# Mutations of a minibinder against a Saccharomonospora DUF1905 protein

A loop tryptophan, accompanied by phenylalanines and bordered by arginines, marks the binding site on the target, a DUF1905 domain-containing protein from Saccharomonospora. Every structure and binding outcome described here is computed rather than measured.

Target sequence: MITEFDARLWVWDPERRDSWMFATLPEDLAEDIRALAGPRRGFGSSRVRVGIGATRWSTSVFPDRTRGYLLPVKRAVRRAEGLRPGDVATVSLELLEL

Starting 80-residue minibinder: MKELSEEEMERLVRRMADRVMELMEEKLEERGLSKDELTGEIFLDAMFEATASIAGKYSDDMLEDIQFRIMDVVLERLRQ

Computed backbone of the complex, before any changes:
């Protein structure tokens, strides 16, 4: 199933030069992923196919206690799409493991 | 310019993934948490700590590629 949503981009630790940028998944999508993860999945991460603008790649989303499910966004994608922290991106996301 | 062969990349990623796993366990113990209580914060803290030792050896793009490969290995291990 492919889902599309808008998400604000943010940086995990802005004082760290090598820190990652994330998009936080909407809560109802996060709830769906948690339900599919089941008791046999350790950390609760899921493999996904992601699209922003013209860029598509595969990565993982994983849960955080206070921030829901996090999608890391590569530097190359940020540069290609002109994205900065605080910007809103339209994200397409497909779960690769059920 | 330093380039990694696929074999060199695989060995580095596996060694770093081992280190991330060790650090996550250590951080869980320090906080009095079980393995079931692992969070994104603990995972990312471990990732950045583990890869600090190689951060100066690679461009920012290469370091990120290495880190994302490490994440793939770690998360797969945690799912098994």
């Amino acid at each position: 199933m492919i889902t599309e949503f808008d998400a604000r981009l943010w940086v995990w630790d802005p004082e760290r030069r090598d820190s990652w940028m994330f998009a936080t998944l909407p809560e109802d999508l996060a709830e769906d992923i948690r339900a599919l993860a089941g008791p046999r999945r350790g950390f609760g991460s899921s493999r996904v196919r992601v699209g922003i603008g013209a860029t598509r790649w595969s990565t993982s989303v994983f849960p955080d206690r206070t921030r829901g499910y996090l999608l890391p966004v590569k530097r190359a994608v940020r540069r290609a799409e002109g994205l900065r922290p605080g910007d809103v991106a339209t994200v397409s996301l497909e779960l690769l493991e059920l | 310019m330093k380039e990694l062969s696929e074999e060199e990349m695989e060995r580095l990623v596996r060694r770093m993934a081992d280190r991330v796993m060790e650090l996550m366990e250590e951080k869980l113990e320090e906080r009095g948490l079980s393995k079931d209580e692992l969070t994104g914060e603990i995972f990312l803290d471990a990732m950045f700590e583990a890869t600090a030792s190689i951060a100066g050896k690679y461009s920012d793009d290469m370091l990120e590629d290495i880190q994302f490969r490490i994440m793939d290995v770690v998360l797969e291990r945690l799912r098994q």

The tryptophan, target W20, meets L44, M47 and F48 from the binder's second helix and Q67, F68 and M71 from its third. Each mutant is compared with the reference, the best design up to that point, initially the starting sequence.

## G to S at position 40 and D to L at position 60

Binder G40, in helix 2, makes a backbone hydrogen bond with target P63, while binder D60, in helix 3, touches target R75. Built from the starting design, the double mutant is the stronger predicted binder and becomes the reference.

S40 contacts target F62 and hydrogen-bonds to target D64, and L60 lies against target D18 and R75. The binder's loop also gains backbone hydrogen bonds to target R40. A small hydroxyl plausibly suits the target's D64, and leucine may relieve repulsion near its D18, but neither mutation is tested alone.

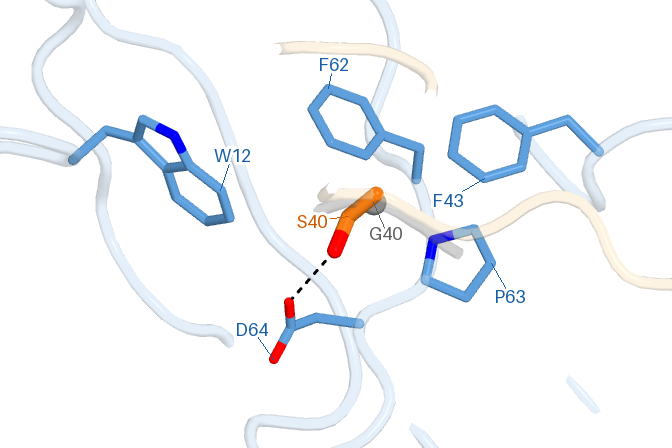
G to S at position 40, with the old residue gray, the new orange, and target W12, F43, F62, P63 and D64 blue. Dashes in these pictures mark polar contacts in a single prediction; the text goes by what most predictions agree on, which may be fewer bonds.

## E to D at position 64

Binder E64, in helix 3, touches target K74 and holds target R75 through a salt bridge and a hydrogen bond to its backbone. With aspartate here, the design is predicted to bind more tightly, and the mutation is carried forward.

Binder D64 keeps the packing and hydrogen bond but gives up the salt bridge, while binder D61 gains one with target R75. The shorter side chain may let the two acids share this arginine more favorably.

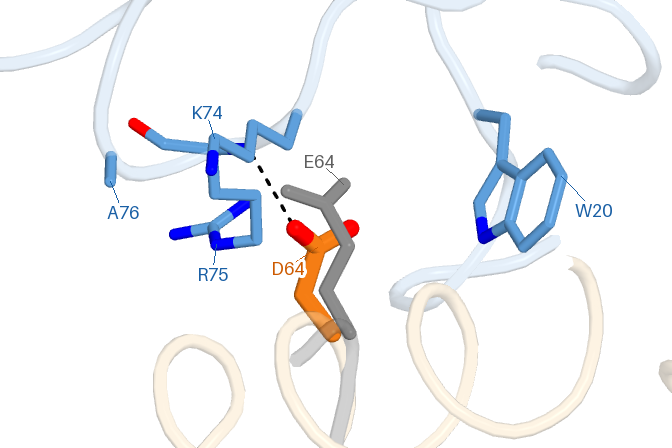
E to D at position 64, with target W20, K74, R75 and A76.

## A to E at position 55

Binder A55, in helix 2, has no lasting target contact. Predicted binding by the glutamate mutant resembles that of the reference, which stays. E55 approaches the like-charged target D18, apparently at little cost.

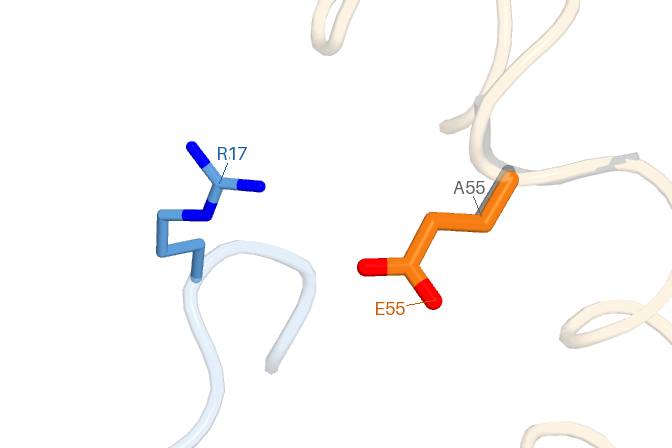
A to E at position 55, with target R17.

## T to V at position 39

Binder T39, in the loop before helix 2, rests against target R65. The valine mutant, built from the reference, is the weaker predicted binder and is set aside.

V39 still meets that arginine, and binder L78 gains contact with target G42, so the contacts do not explain the loss. Replacing a hydroxyl with a methyl may suit this polar setting poorly.

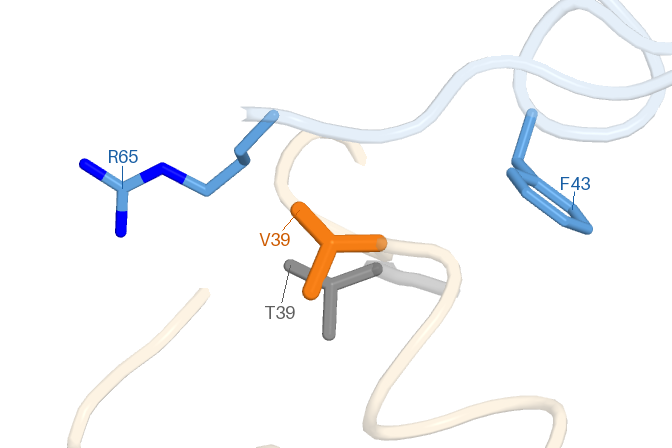
T to V at position 39, with target F43 and R65.

## R to K at position 79

Binder R79, ending helix 3, hydrogen-bonds to target S45 and S60 and touches target R47. With lysine, the design is expected to bind much like the reference, and arginine stays.

K79 only grazes the target, suggesting that arginine's hydrogen bonds offer little net benefit.

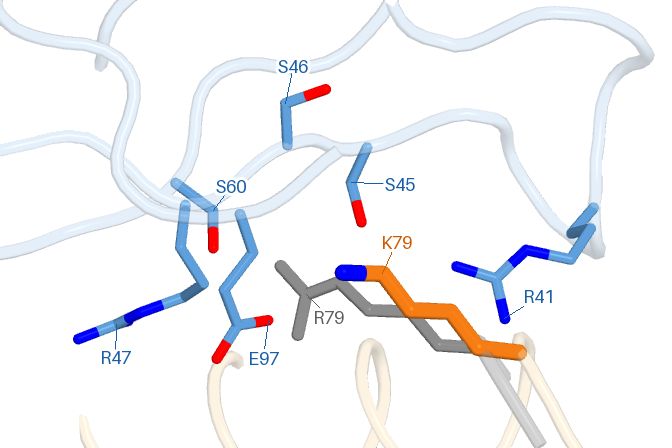
R to K at position 79, with target R41, S45, S46, R47, S60 and E97.

## D to E at position 72 and L to Y at position 75

In helix 3, binder D72 forms a salt bridge with target R47, and binder L75 sits against target F43 and S45. Predicted binding by this mutant trails far behind the reference, and neither mutation is kept.

E72 retains the bridge and adds a hydrogen bond to target S60. Y75 loses target F43, however, and the binder's own F43 loses target F62. The bulky tyrosine may disrupt hydrophobic packing, although its effect is not isolated.

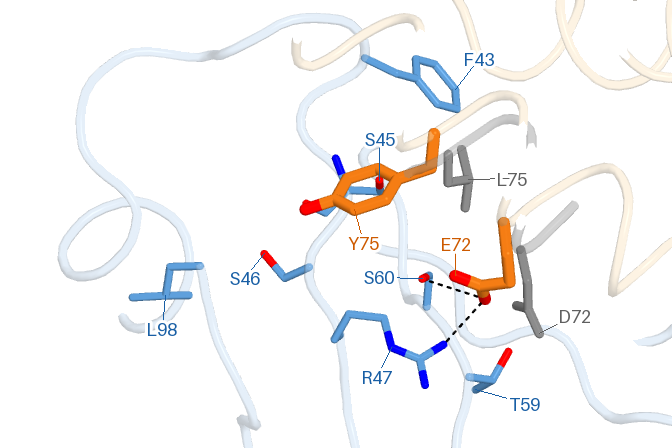
D to E at position 72 and L to Y at position 75, with target F43, S45, R47 and S60.

## D to E at position 36

In the reference, binder loop residue D36 only brushes target R40 and G42. The glutamate mutant is predicted to be neither stronger nor weaker and is not adopted. E36 makes a backbone hydrogen bond to target R40, which seems to add little.

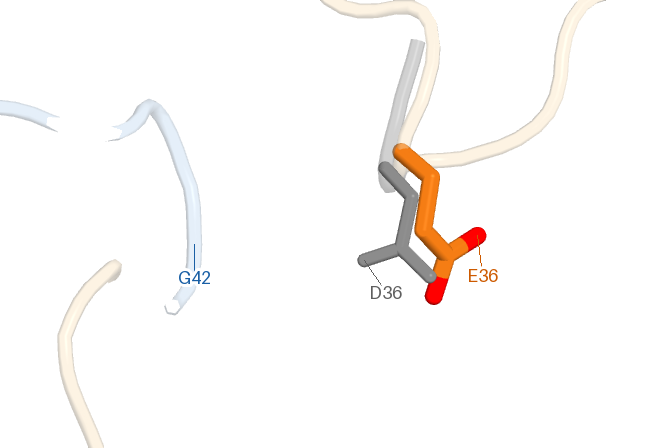
D to E at position 36, with target G42.

## E to A at position 29

Binder E29, in helix 1, makes no persistent contact with the target. With alanine, the design is modelled to bind like the reference, which stands. A29 is also off the interface, probably explaining the tolerance.

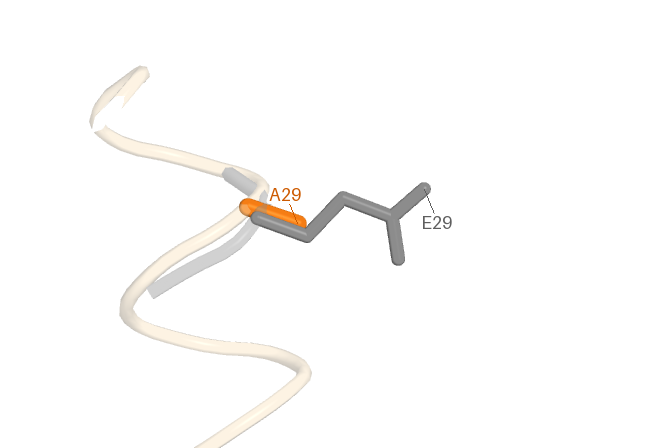
E to A at position 29, with no target residue near enough to draw.

## F to V at position 48

Binder F48, in helix 2, lies against target R16, S19 and W20. Computed binding by the valine mutant falls short of the reference, so phenylalanine stays.

V48 scarcely reaches target R16 and W20, and binder Q67 loses its hydrogen bond to the tryptophan. Valine is probably too short to cover this target loop and hold the indole ring in place.

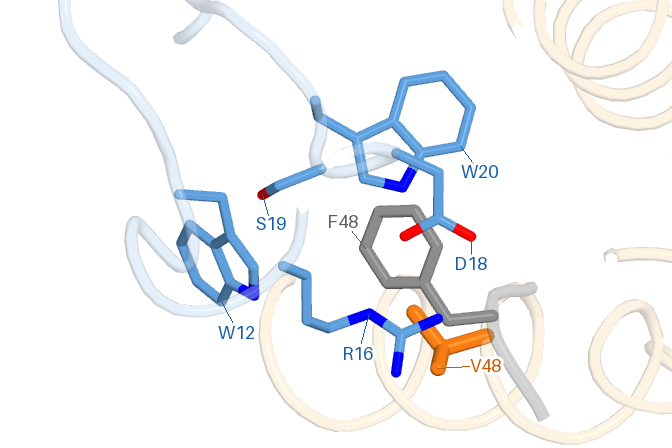
F to V at position 48, with target W12, R16, D18, S19 and W20.

## D to Y at position 36

Tyrosine replaces binder D36, the loop residue skirting target R40 and G42. The mutant is neither a stronger nor a weaker predicted binder, and the reference is retained. Y36 only skims target R40, so its ring appears to find no useful surface.

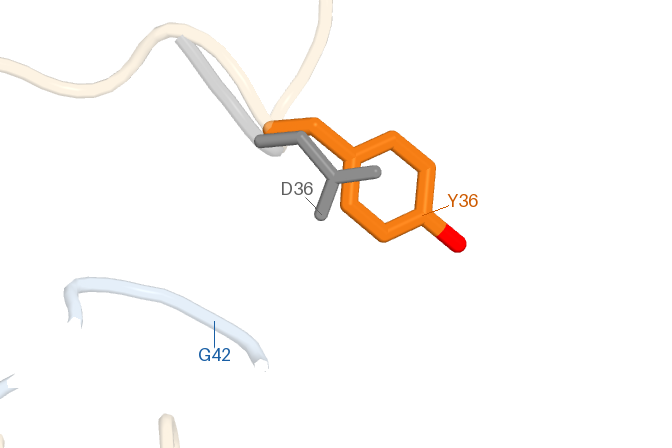
D to Y at position 36, with target G42.

## L to F at position 63

Binder L63, in helix 3, touches target D18. With phenylalanine, the design is expected to bind about as tightly as the reference, and leucine stays.

F63 keeps the same partner, while binder F48 exchanges target R16 and S19 for W12, which binder E41 releases. The added bulk seems to redistribute packing without improving it.

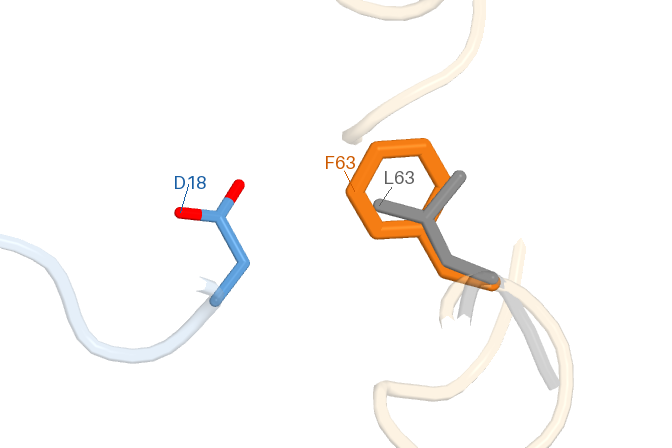
L to F at position 63, with target D18.

## D to L at position 36

Leucine removes the charge of binder D36, which lightly touches target R40 and G42. Predicted binding matches that of the reference, and the mutation is not kept. L36 makes a backbone hydrogen bond to target R40, as glutamate does, suggesting that the side chain matters little here.

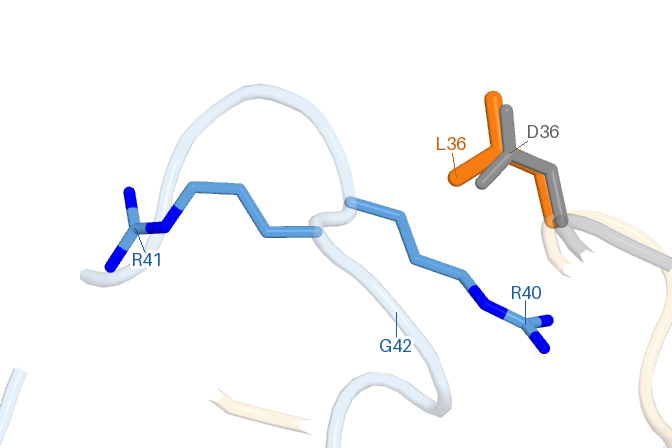
D to L at position 36, with target R40, R41 and G42.

## S to W at position 40 and Q to D at position 80

Binder S40 touches target F62 and hydrogen-bonds to target D64, whereas the binder's terminal Q80 has no stable partner. Built from the reference, this mutant is by far the weaker predicted binder and is discarded.

W40 reaches target W12, W20, F22, F62, D64, L70 and P72 but lacks the hydrogen bond, and binder D80 remains free. Tryptophan probably crowds an aromatic surface already occupied by binder L44, though the two mutations are not separated.

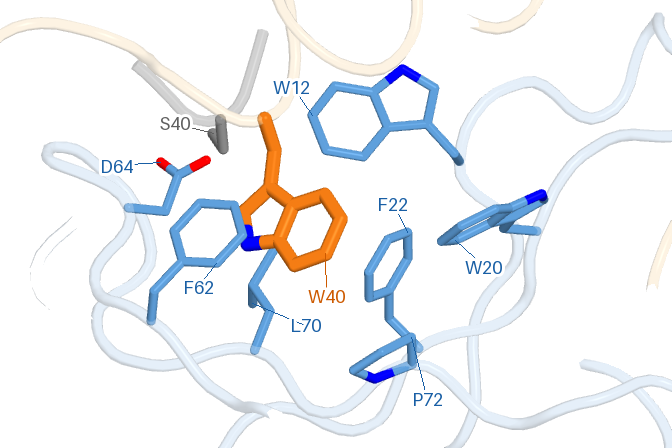
S to W at position 40, with target W12, W20, F22, F62, D64, L70 and P72.

## D to E at position 64 and F to Y at position 68

In helix 3, binder D64 engages target K74 and R75, and binder F68 lies against target W20, P72 and K74. With both mutations, the design is predicted to bind more loosely, and the reference stands.

E64 forms salt bridges with target R75 and R78, but binder D61 loses its bridge to R75. Y68 keeps the ring's partners, while binder M71 loses target P72. The earlier comparison at position 64 suggests that glutamate contributes to the loss, leaving tyrosine's effect uncertain.

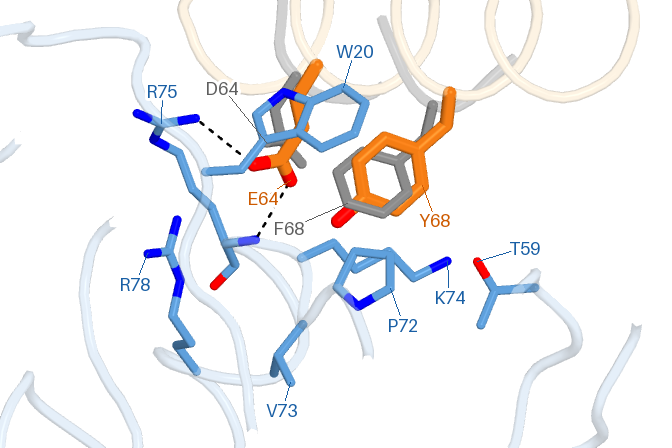
D to E at position 64 and F to Y at position 68, with target W20, P72, K74, R75 and R78.

## D to S at position 72

Binder D72 pairs its charge with target R47. Modelled binding by the serine mutant resembles that of the reference, and aspartate stays. S72 has no regular partner, so the bridge appears dispensable, perhaps because water competes for both charges.

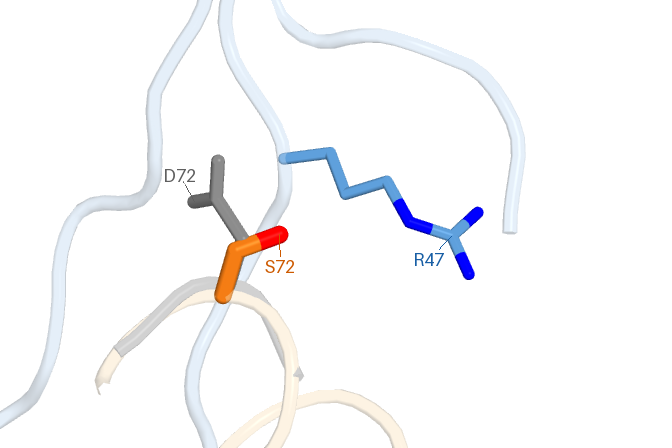
D to S at position 72, with target R47.

## F to L at position 68

Binder F68 sets its ring against target W20, P72 and K74. The leucine mutant is the weaker predicted binder and is not carried forward.

L68 touches the same residues, and binder M71 gains target F62, so no lost partner explains the result. A flat ring may fit tryptophan and proline better than a branched chain does.

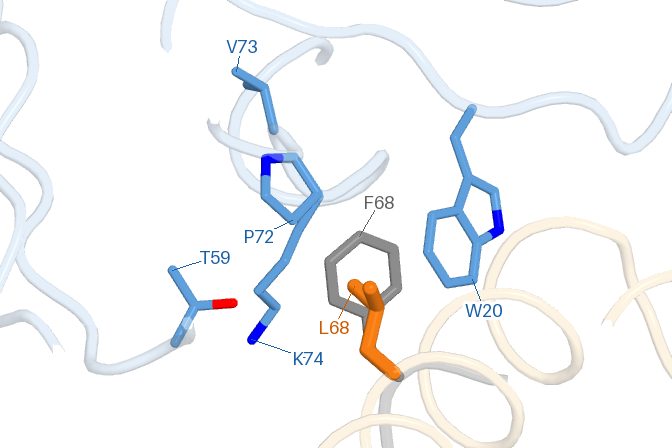
F to L at position 68, with target W20, T59, P72, V73 and K74.

## T to H at position 39

Binder loop residue T39 leans on target R65. With histidine, the design is predicted to bind just like the reference, and threonine stays.

H39 keeps that contact, and binder L78 gains target F43. Since histidine is tolerated and valine is not, polarity may matter more than shape here.

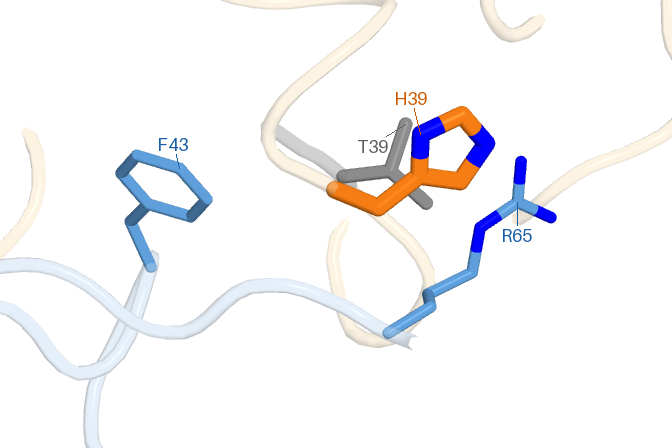
T to H at position 39, with target F43 and R65.

## The resulting design

The best design carries G to S at position 40, D to L at position 60 and E to D at position 64. It is predicted to bind better than the start, with a confidently modelled interface.

Final sequence: MKELSEEEMERLVRRMADRVMELMEEKLEERGLSKDELTSEIFLDAMFEATASIAGKYSLDMLDDIQFRIMDVVLERLRQ

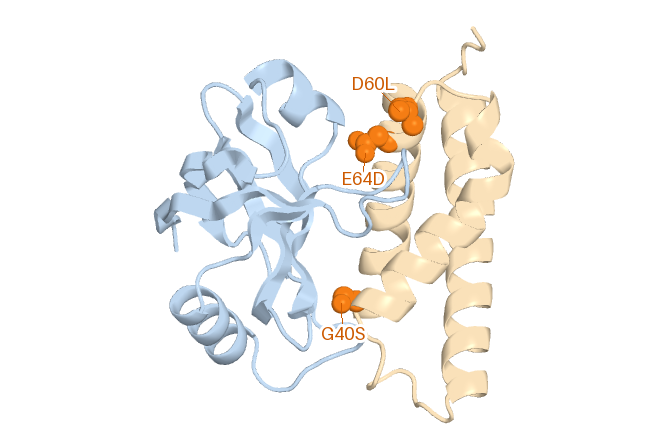
The whole final complex, with the target pale blue, the binder pale orange and side chains that differ from the start as orange spheres.

## What the predictions favor

The predictions favor a hydrophobic face around target W20, built from binder L44, M47, F48, F68 and M71, with Q67 supplying a hydrogen bond. Phenylalanine is preferred at positions 48 and 68 over the smaller aliphatic residues tried. Binder F43 and L75 extend this face over the target's phenylalanines.

Beside target R75, the favored binder arrangement is a short acid at position 64, with D61 forming the salt bridge. Serine at 40 and leucine at 60 are favored as a pair, and position 39 appears to want a polar side chain. Binder positions 29, 36, 55, 63, 72 and 79 tolerate the single mutations tried, without predicted gain.

The predictions argue against shrinking the central rings or lengthening the acid at 64. They also suggest avoiding bulky aromatics at binder positions 40 and 75, although that evidence comes only from double mutants.